# Designing a minibinder against a META domain

A site that mixes exposed charges, hydrophobic side chains and open backbone poses a chemical problem: each needs a different kind of partner, and burying a polar group without one costs energy. Our target, a META domain-containing protein from Corynebacterium, presents such a surface to a helical minibinder of 85 residues.

Target sequence: MSDTSPDSPTDSPTDFTGTWVDPDGKGYLSFDGDGGITGSDACNGITTTYSVDGTTATVEPFPTTMMACGDGWSQWLLGVSTVELGDGALTVLGRDGEELGTLVPGSEPGDKPE

Starting binder sequence: PSAKEILKVLEEIEKAVDKIDDKFLRQLFYNFEDWIEMKLAEGGLSERILNLIFEELSFIEFQFREKGYYDKAKYYFYELRRALQ

This is the structural model for those sequences.
Amino acid sequence: MSDTSPDSPTDSPTDFTGTWVDPDGKGYLSFDGDGGITGSDACNGITTTYSVDGTTATVEPFPTTMMACGDGWSQWLLGVSTVELGDGALTVLGRDGEELGTLVPGSEPGDKPE
Amino acid sequence: PSAKEILKVLEEIEKAVDKIDDKFLRQLFYNFEDWIEMKLAEGGLSERILNLIFEELSFIEFQFREKGYYDKAKYYFYELRRALQ
């Protein structure tokens, strides 16, 4: 019997794809829609992956390497473990669900590539 | 380096880190710890991975210093450096 998805929600509901920015700093995460994340806390570059389960995305641990620190350091992003999508924003959580901060839709800061 | 010894030292540091009254320093260490554990599970720590670990450890040590935890933290980081060698 393969009659699935009759009463499922319309579909892959939770779309983390796009750029989510720290409204109080220059940190951001960009989700590519295919399991990849790039971003920055304004001091370190972030490159990692994610997997989605409902309104939660789990972020794979990543190495942190110091880049030149700039204004607007979103230091708390370095602790990201999961993100919860709700009310058009991402709540960023660390280990054991400790809330670190919030990212909102936005545009990647006009920084240099590298 | 012995994976068992590294994990034991990480667990000891985690217990001390859990008591730090700075959630971002705690989460910074937790991510670092989780990353090392992932690399150990993938087949161990190559020389390249060890170099990245030492670089990140220096960054973490600097952050602890900036937030006033250096004297309390240096013992833990010393123990981890020993276990990685």
């Amino acid at each position: 019997m393969s009659d699935t998805s009759p009463d499922s929600p319309t579909d892959s509901p939770t779309d983390f794809t796009g750029t989510w920015v720290d409204p109080d700093g220059k940190g951001y995460l960009s989700f590519d829609g295919d399991g990849g994340i790039t971003g920055s806390d304004a001091c370190n570059g972030i490159t990692t992956t994610y997997s989605v389960d409902g309104t939660t995305a789990t972020v794979e641990p990543f190495p942190t390497t110091m880049m030149a620190c700039g204004d607007g350091w979103s230091q708390w992003l370095l602790g990201v473990s999961t993100v919860e999508l709700g009310d058009g924003a991402l709540t960023v959580l660390g280990r054991d669900g400790e809330e670190l901060g919030t990212l909102v839709p936005g545009s990647e800061p006009g920084d240099k590539p590298e | 380096p012995s994976a068992k010894e590294i994990l034991k030292v990480l667990e000891e540091i985690e217990k001390a880190v859990d008591k730090i009254d700075d959630k971002f320093l705690r989460q910074l260490f937790y991510n670092f710890e989780d990353w090392i554990e992932m690399k150990l599970a993938e087949g161990g720590l190559s020389e390249r991975i060890l170099n990245l670990i030492f670089e990140e450890l220096s960054f973490i040590e600097f952050q602890f210093r900036e937030k006033g935890y250096y004297d309390k933290a240096k013992y833990y980081f010393y123990e981890l450096r020993r276990a990685l060698q």

All structures and binding effects here are calculated, and only experiments could confirm them.

The binder's helix 2 runs from the target's strand residues R95, E98 and L100 to the loop around P61, while helix 3 covers the continuation of that loop. Each mutant is built on the template, the best design so far, and compared with it. Mutated positions always belong to the binder.

## F to R at position 24

With F to R at position 24, the predicted strength of binding shrinks. In the template, this helix 2 phenylalanine has no steady contact with the target. Arginine packs against the target's W76 and hydrogen-bonds to the backbone of L100. Bringing a charge into these hydrophobic surroundings may cost more than the new contacts repay, and the mutation is dropped.

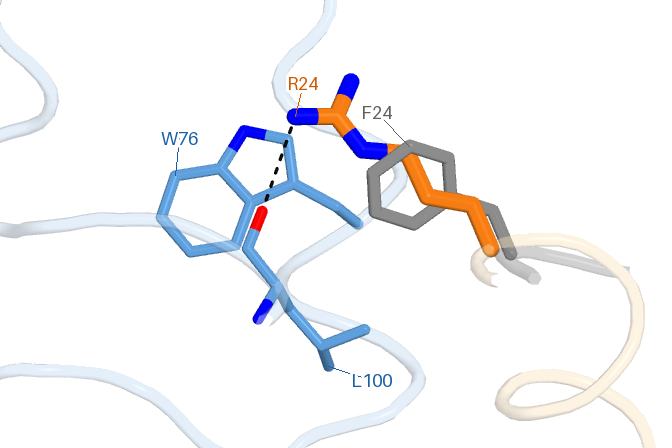
F to R at position 24 beside target W76 and L100, with the old side chain gray, the new one orange and target residues blue. Throughout, dashed lines are the polar contacts of just the one model drawn; the text counts only contacts that most of the models share.

## D to G at position 34, E to Y at 55, F to L at 62

Predicted affinity after these mutations stands below that of the template. Binder D34 packs on the target's P61 and forms a salt bridge with R95, whereas glycine only grazes them and also tends to destabilize helices. On helix 3, Y55 reaches the target's M66, and position 62 stays out of contact. Binder E37 takes up a salt bridge with R95 as E14 loses its own. Removing D34 is a plausible cause, but it is not tested alone.

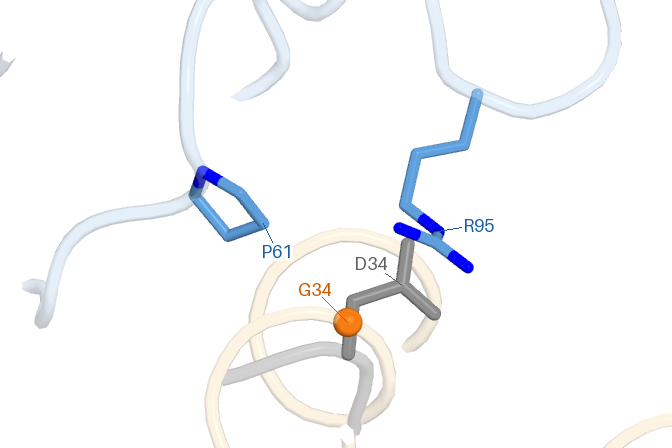
D to G at position 34, with target P61 and R95.

## F to M at position 24

The mutant with F to M at position 24 is predicted to bind the target far worse. Methionine packs against the target's Q75 and W76, where phenylalanine makes no lasting contact. The contacts do not explain so large a loss.

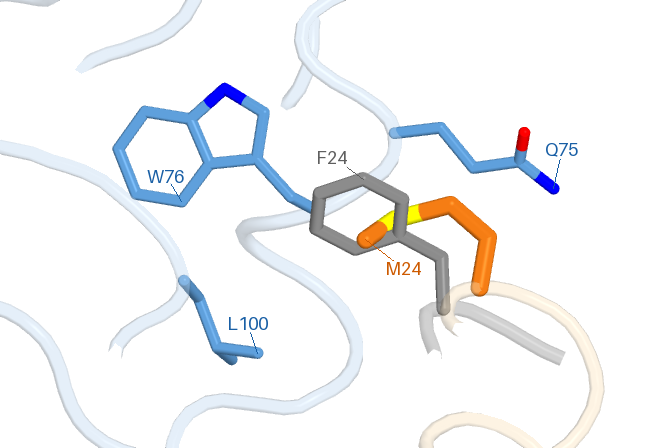
F to M at position 24, with target Q75, W76 and L100.

## K to Y at position 23, Q to F at 27, E to Q at 56

Modeling suggests that, with these mutations, the binder loses much of its affinity, and no reliable bound arrangement emerges. In the template, K23 hydrogen-bonds to the backbone of target E99, Q27 to E98 and the R95 backbone, and E56 to the T64 backbone. Phenylalanine cannot supply glutamine's side-chain hydrogen bonds, although the blame cannot be assigned to any one mutation.

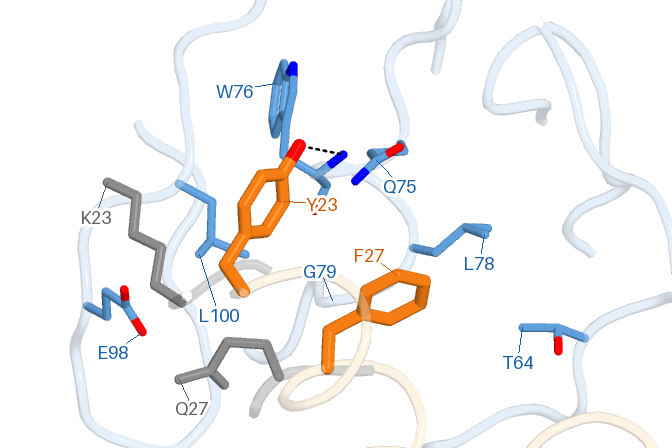
Q to F at position 27 and K to Y at 23, with target residues including L78, G79, E98 and L100.

## F to N at position 24

For F to N at position 24, the predicted affinity holds steady, and the template is kept. Asparagine lies against the target's Q75 and W76, as methionine does, yet fares much better. An aromatic ring thus seems dispensable here, and neither hydrophobicity nor contact alone accounts for the outcomes.

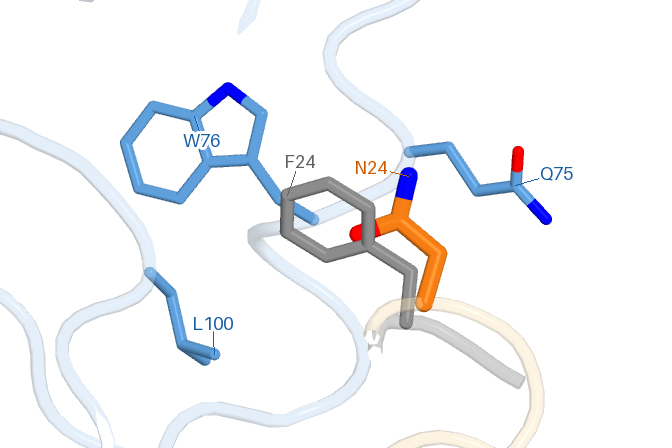
F to N at position 24, with target Q75, W76 and L100.

## Y to E at position 30

Examining Y to E at position 30 gives a large loss in predicted binding relative to the template. The model cannot place this mutant with confidence. Binder Y30, on helix 2, packs against the target's R95, which already pairs with binder E14, E33 and D34. An aromatic ring suits arginine's flat, charged end, whereas another carboxylate may crowd an already acidic cluster.

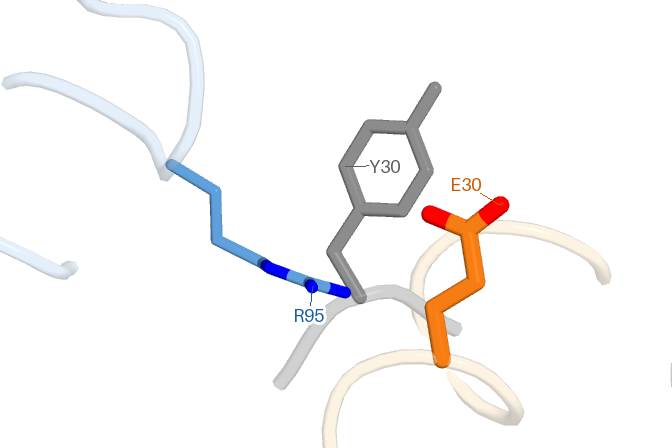
Y to E at position 30, with target R95.

## Q to M at position 27, Y to D at 30, F to R at 59

For this combination, the predicted strength of binding shrinks sharply, leaving no dependable model of the complex. Methionine lacks the amide of Q27, and aspartate lacks the ring of Y30. Binder F59, on helix 3, rests on the target's T64, M66 and L78, a largely nonpolar patch that should suit arginine poorly. Any of these changes could contribute.

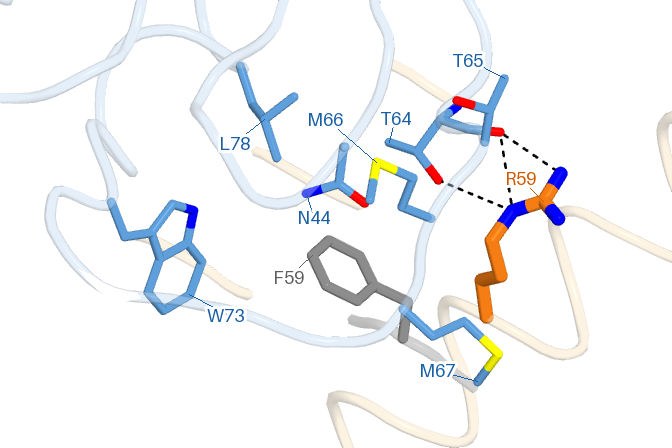
F to R at position 59, with target residues including T64, M66, W73 and L78.

## E to K at position 14, Y to V at 30, E to K at 33

Modeled affinity after these mutations stands far below that of the template. Binder E14, on helix 1, and E33, on helix 2, each form a salt bridge with the target's R95, and neither lysine keeps a steady contact. V30 still packs on R95, but binder K23 and Q27 lose their hydrogen bonds to the target backbone. Reversing the charges around R95 probably unsettles this end of the interface, though valine may share the blame.

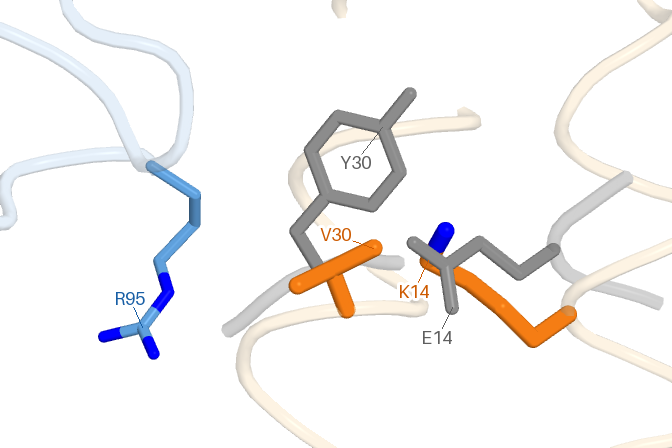
Y to V at position 30 and E to K at 14, with target R95.

## E to M at position 14, F to M at 62, Q to M at 63

This mutant is expected to bind the target worse. On helix 3, the binder's M62 and M63 gain packing against target M66 and W73, respectively. However, M14 gives up the salt bridge with R95, and binder L28 leaves target L78. The added nonpolar contact apparently does not cover those losses.

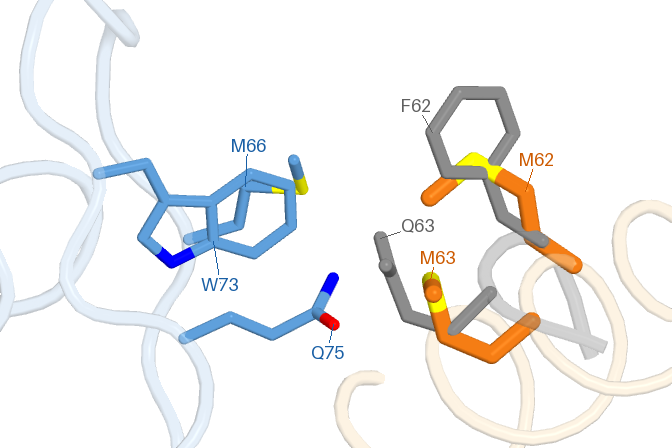
Q to M at position 63 and F to M at 62, with target M66, W73 and Q75.

## F to S at position 24, Y to D at 30, F to V at 62

Modeling suggests that these mutations cost the binder much of its affinity, and its placement becomes uncertain. Of the replaced residues, only Y30 steadily touches the target, at R95. That makes aspartate the natural suspect, in line with the glutamate result, but the smaller side chains at 24 and 62 could also matter.

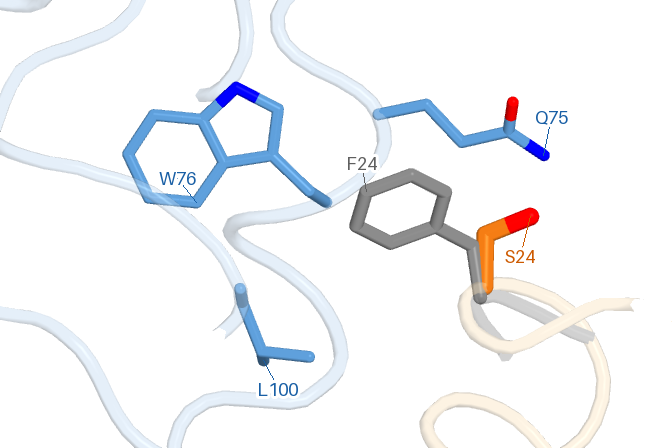
F to S at position 24, with the mutant laid onto the template's pose beside target Q75, W76 and L100.

## Q to N at position 27

For Q to N at position 27, the predicted affinity improves. Asparagine keeps glutamine's hydrogen bonds to the target's E98 and R95 backbone, keeps its packing on G94, and adds packing on G79. Binder K23 stops packing on E98. Glycines leave backbone exposed, and an amide shorter by one methylene may fit against it more snugly. This mutant becomes the template.

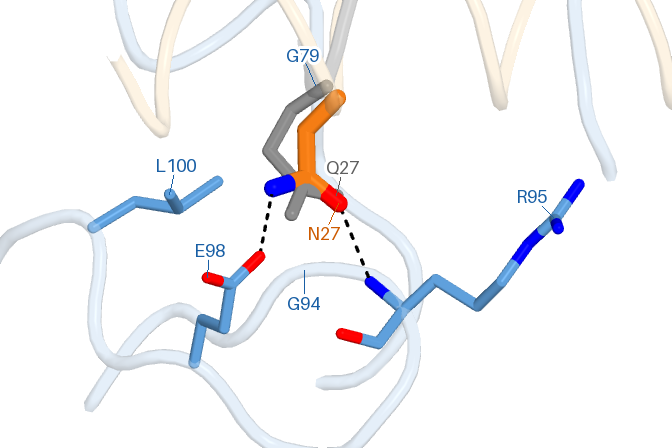
Q to N at position 27, with target G79, G94, R95, E98 and L100.

## E to V at position 14, F to W at 24, E to Q at 55

When this combination is examined, the result is a loss in predicted binding relative to the new template. There, F24 packs on the target's W76 and L100. Tryptophan trades L100 for Q75, hydrogen-bonding to its backbone. V14 cannot form the salt bridge with R95, Q55 only brushes target M66, and binder E56 slips off P63. Losing the acid at 14 again accompanies a decline, again with other mutations present.

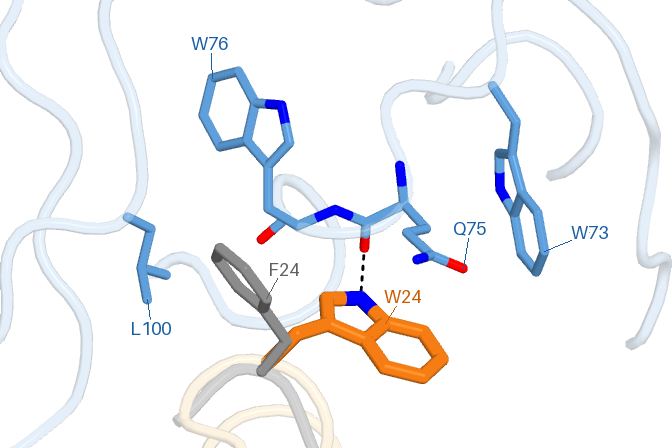
F to W at position 24, with target W73, Q75, W76 and L100.

## Y to D at position 30, N to M at 31, E to Y at 56

For this mutant, the predicted strength of binding shrinks greatly, and no trustworthy complex is found. In the template, binder N31 packs on target P61 and hydrogen-bonds to the backbone of F62 and V80, which a methionine side chain cannot do. The ring against R95 also goes, and a bulky tyrosine replaces the glutamate at target T64. Their effects cannot be separated.

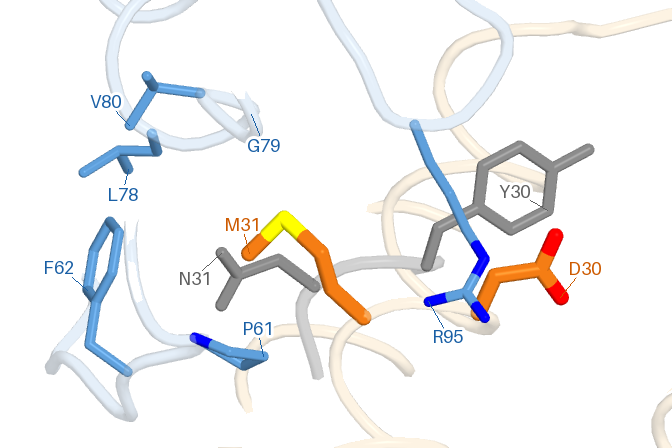
N to M at position 31 and Y to D at 30, with target residues including P61, F62, V80 and R95.

## Y to R at position 30, E to Q at 55, Q to N at 63

Computed affinity after these mutations stands far below that of the template. Binder R30 packs on the target's R95 and forms a salt bridge with D96, but it brings positive charges close together. The shorter N63 loses the hydrogen bond that Q63 makes to target Q75, and Q55 has no steady contact. Repulsion at R95 may contribute, along with lost packing of binder F24 on L100 and N31 on P61.

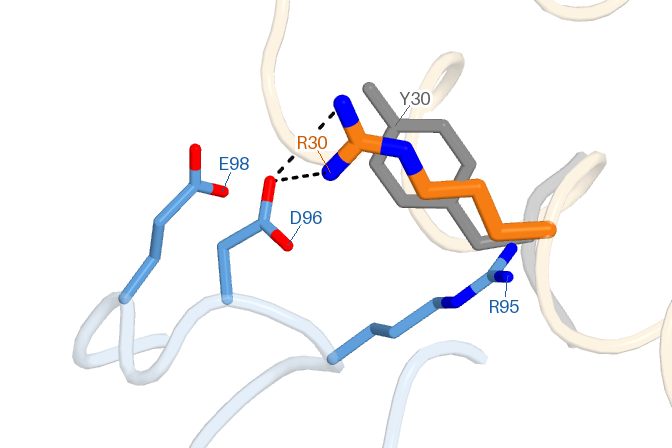
Y to R at position 30, with target R95, D96 and E98.

## W to Y at position 35, E to V at 37, E to S at 56

This mutant is predicted to bind the target better. Like tryptophan, Y35 packs on the target's P61, F62 and P63, where prolines offer good surfaces for an aromatic ring. S56 keeps the hydrogen bond to the T64 backbone while giving up glutamate's packing, and position 37 remains out of contact.

Elsewhere, binder L52 now packs on target P63, binder F62 on M67, and K23 again on E98. Smaller side chains may let helix 3 settle against the loop, though no single mutation can take the credit. All three are carried into the new template.

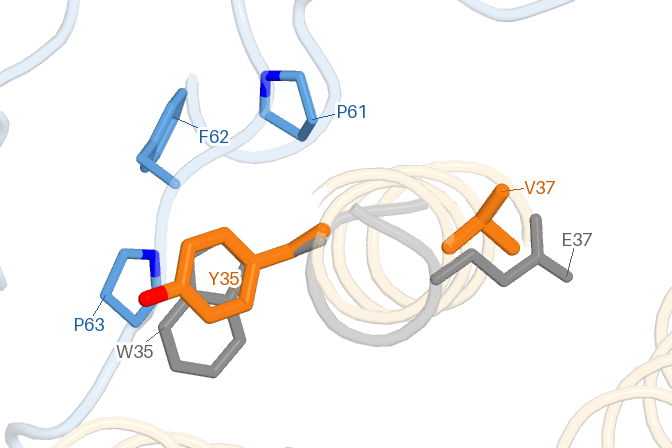
W to Y at position 35 and E to V at 37, with target P61, F62 and P63.

## K to E at position 23

Modeling suggests that, with K to E at position 23, the binder loses a great deal of affinity. Lysine, on helix 2, packs on the target's E98 and hydrogen-bonds to the E99 backbone. Glutamate loses both and puts a negative charge near E98. Binder R26 also loses its salt bridge with E98, so repulsion likely disturbs the neighbors too. Lysine stays.

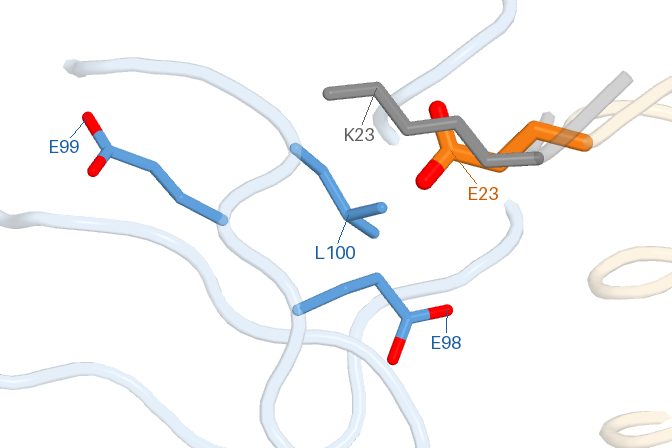
K to E at position 23, with target E98, E99 and L100.

## K to R at position 67

For K to R at position 67, the predicted affinity declines. Lysine, on helix 3, only skims the target's Q75. Arginine hydrogen-bonds to it, but binder Q63 loses its own bond to that residue. The new interaction seems to displace an existing one, perhaps on poorer terms.

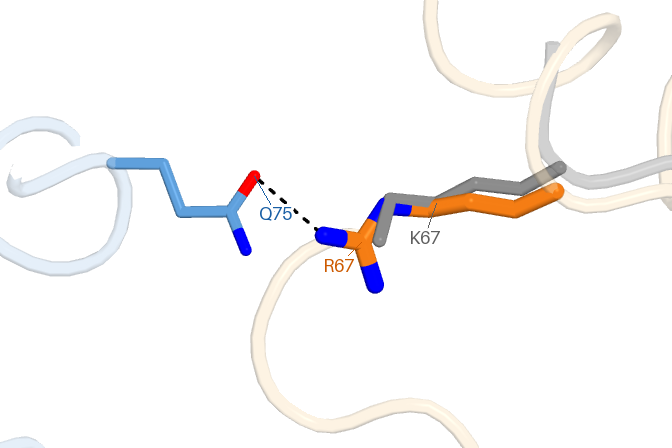
K to R at position 67, with target Q75.

## F to N at position 24 in the updated template

Examining F to N at position 24 again gives parity with the template in predicted binding. Asparagine keeps contact with target W76 but not L100. Binder K67 gains a hydrogen bond to Q75, while N31 loses its bond to the V80 backbone and E55 leaves T65. These changes may roughly cancel, and phenylalanine is retained.

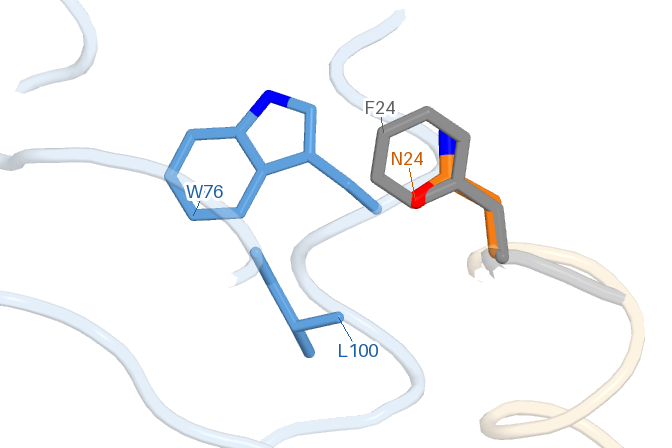
F to N at position 24, with target W76 and L100.

## Y to D at position 30, S to H at 56, K to S at 67

With these mutations, the predicted strength of binding shrinks steeply. Binder D30 does form a salt bridge with target R95, but it also sits near the like-charged D96. H56 packs on target P63 and T64 without serine's backbone hydrogen bond, and S67 has no steady contact. Binder F24 leaves W76 and L100, and N27 leaves G79. The new salt bridge does not rescue the combination.

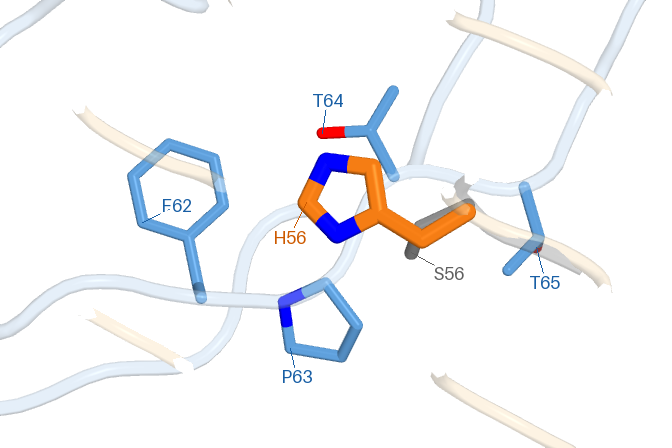
S to H at position 56, with target F62, P63, T64 and T65.

## What this target asks of a binder

The best design carries Q to N at position 27, W to Y at 35, E to V at 37 and E to S at 56. It is predicted to bind far better than the starting design, with a confidently modeled interface.

Final binder sequence: PSAKEILKVLEEIEKAVDKIDDKFLRNLFYNFEDYIVMKLAEGGLSERILNLIFESLSFIEFQFREKGYYDKAKYYFYELRRALQ

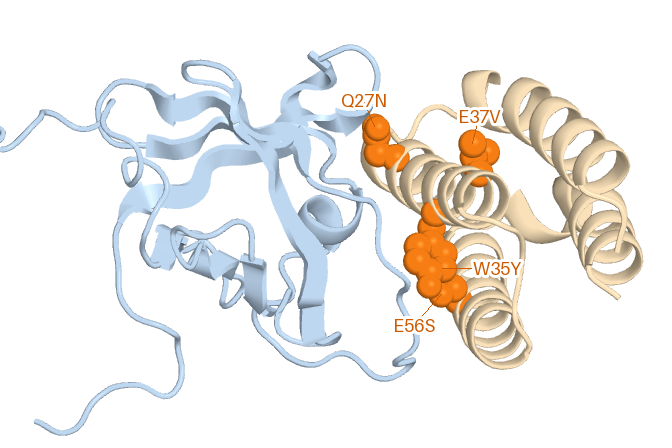
The final complex, with the target pale blue, the binder pale orange and side chains that differ from the start as orange spheres.

Around the target's R95, the predictions favor acids at binder positions 14, 33 and 34, with tyrosine at 30. Near target E98 they favor the basic K23 and R26. Between these groups, the short amide of N27 suits the glycine-lined surface, while N31 bonds to nearby target backbone.

Along the target's loop from P61 to M67, the favored design offers aromatic rings at 35 and 59, supported by L52 and F62, and a small hydrogen-bonding serine at 56. Binder Q63 pairs with target Q75. Evidence for these positions comes mostly from combined mutations and modeled contacts. Position 24 accepts phenylalanine or asparagine, but fares worse with arginine or methionine.

The predictions argue against an acid at 23, a charged replacement for Y30, arginine at 67, and stripping away the acids around R95. Above all, they favor preserving the existing hydrogen bonds and charge pairs while refining side-chain size, since an added contact often comes with lower predicted affinity.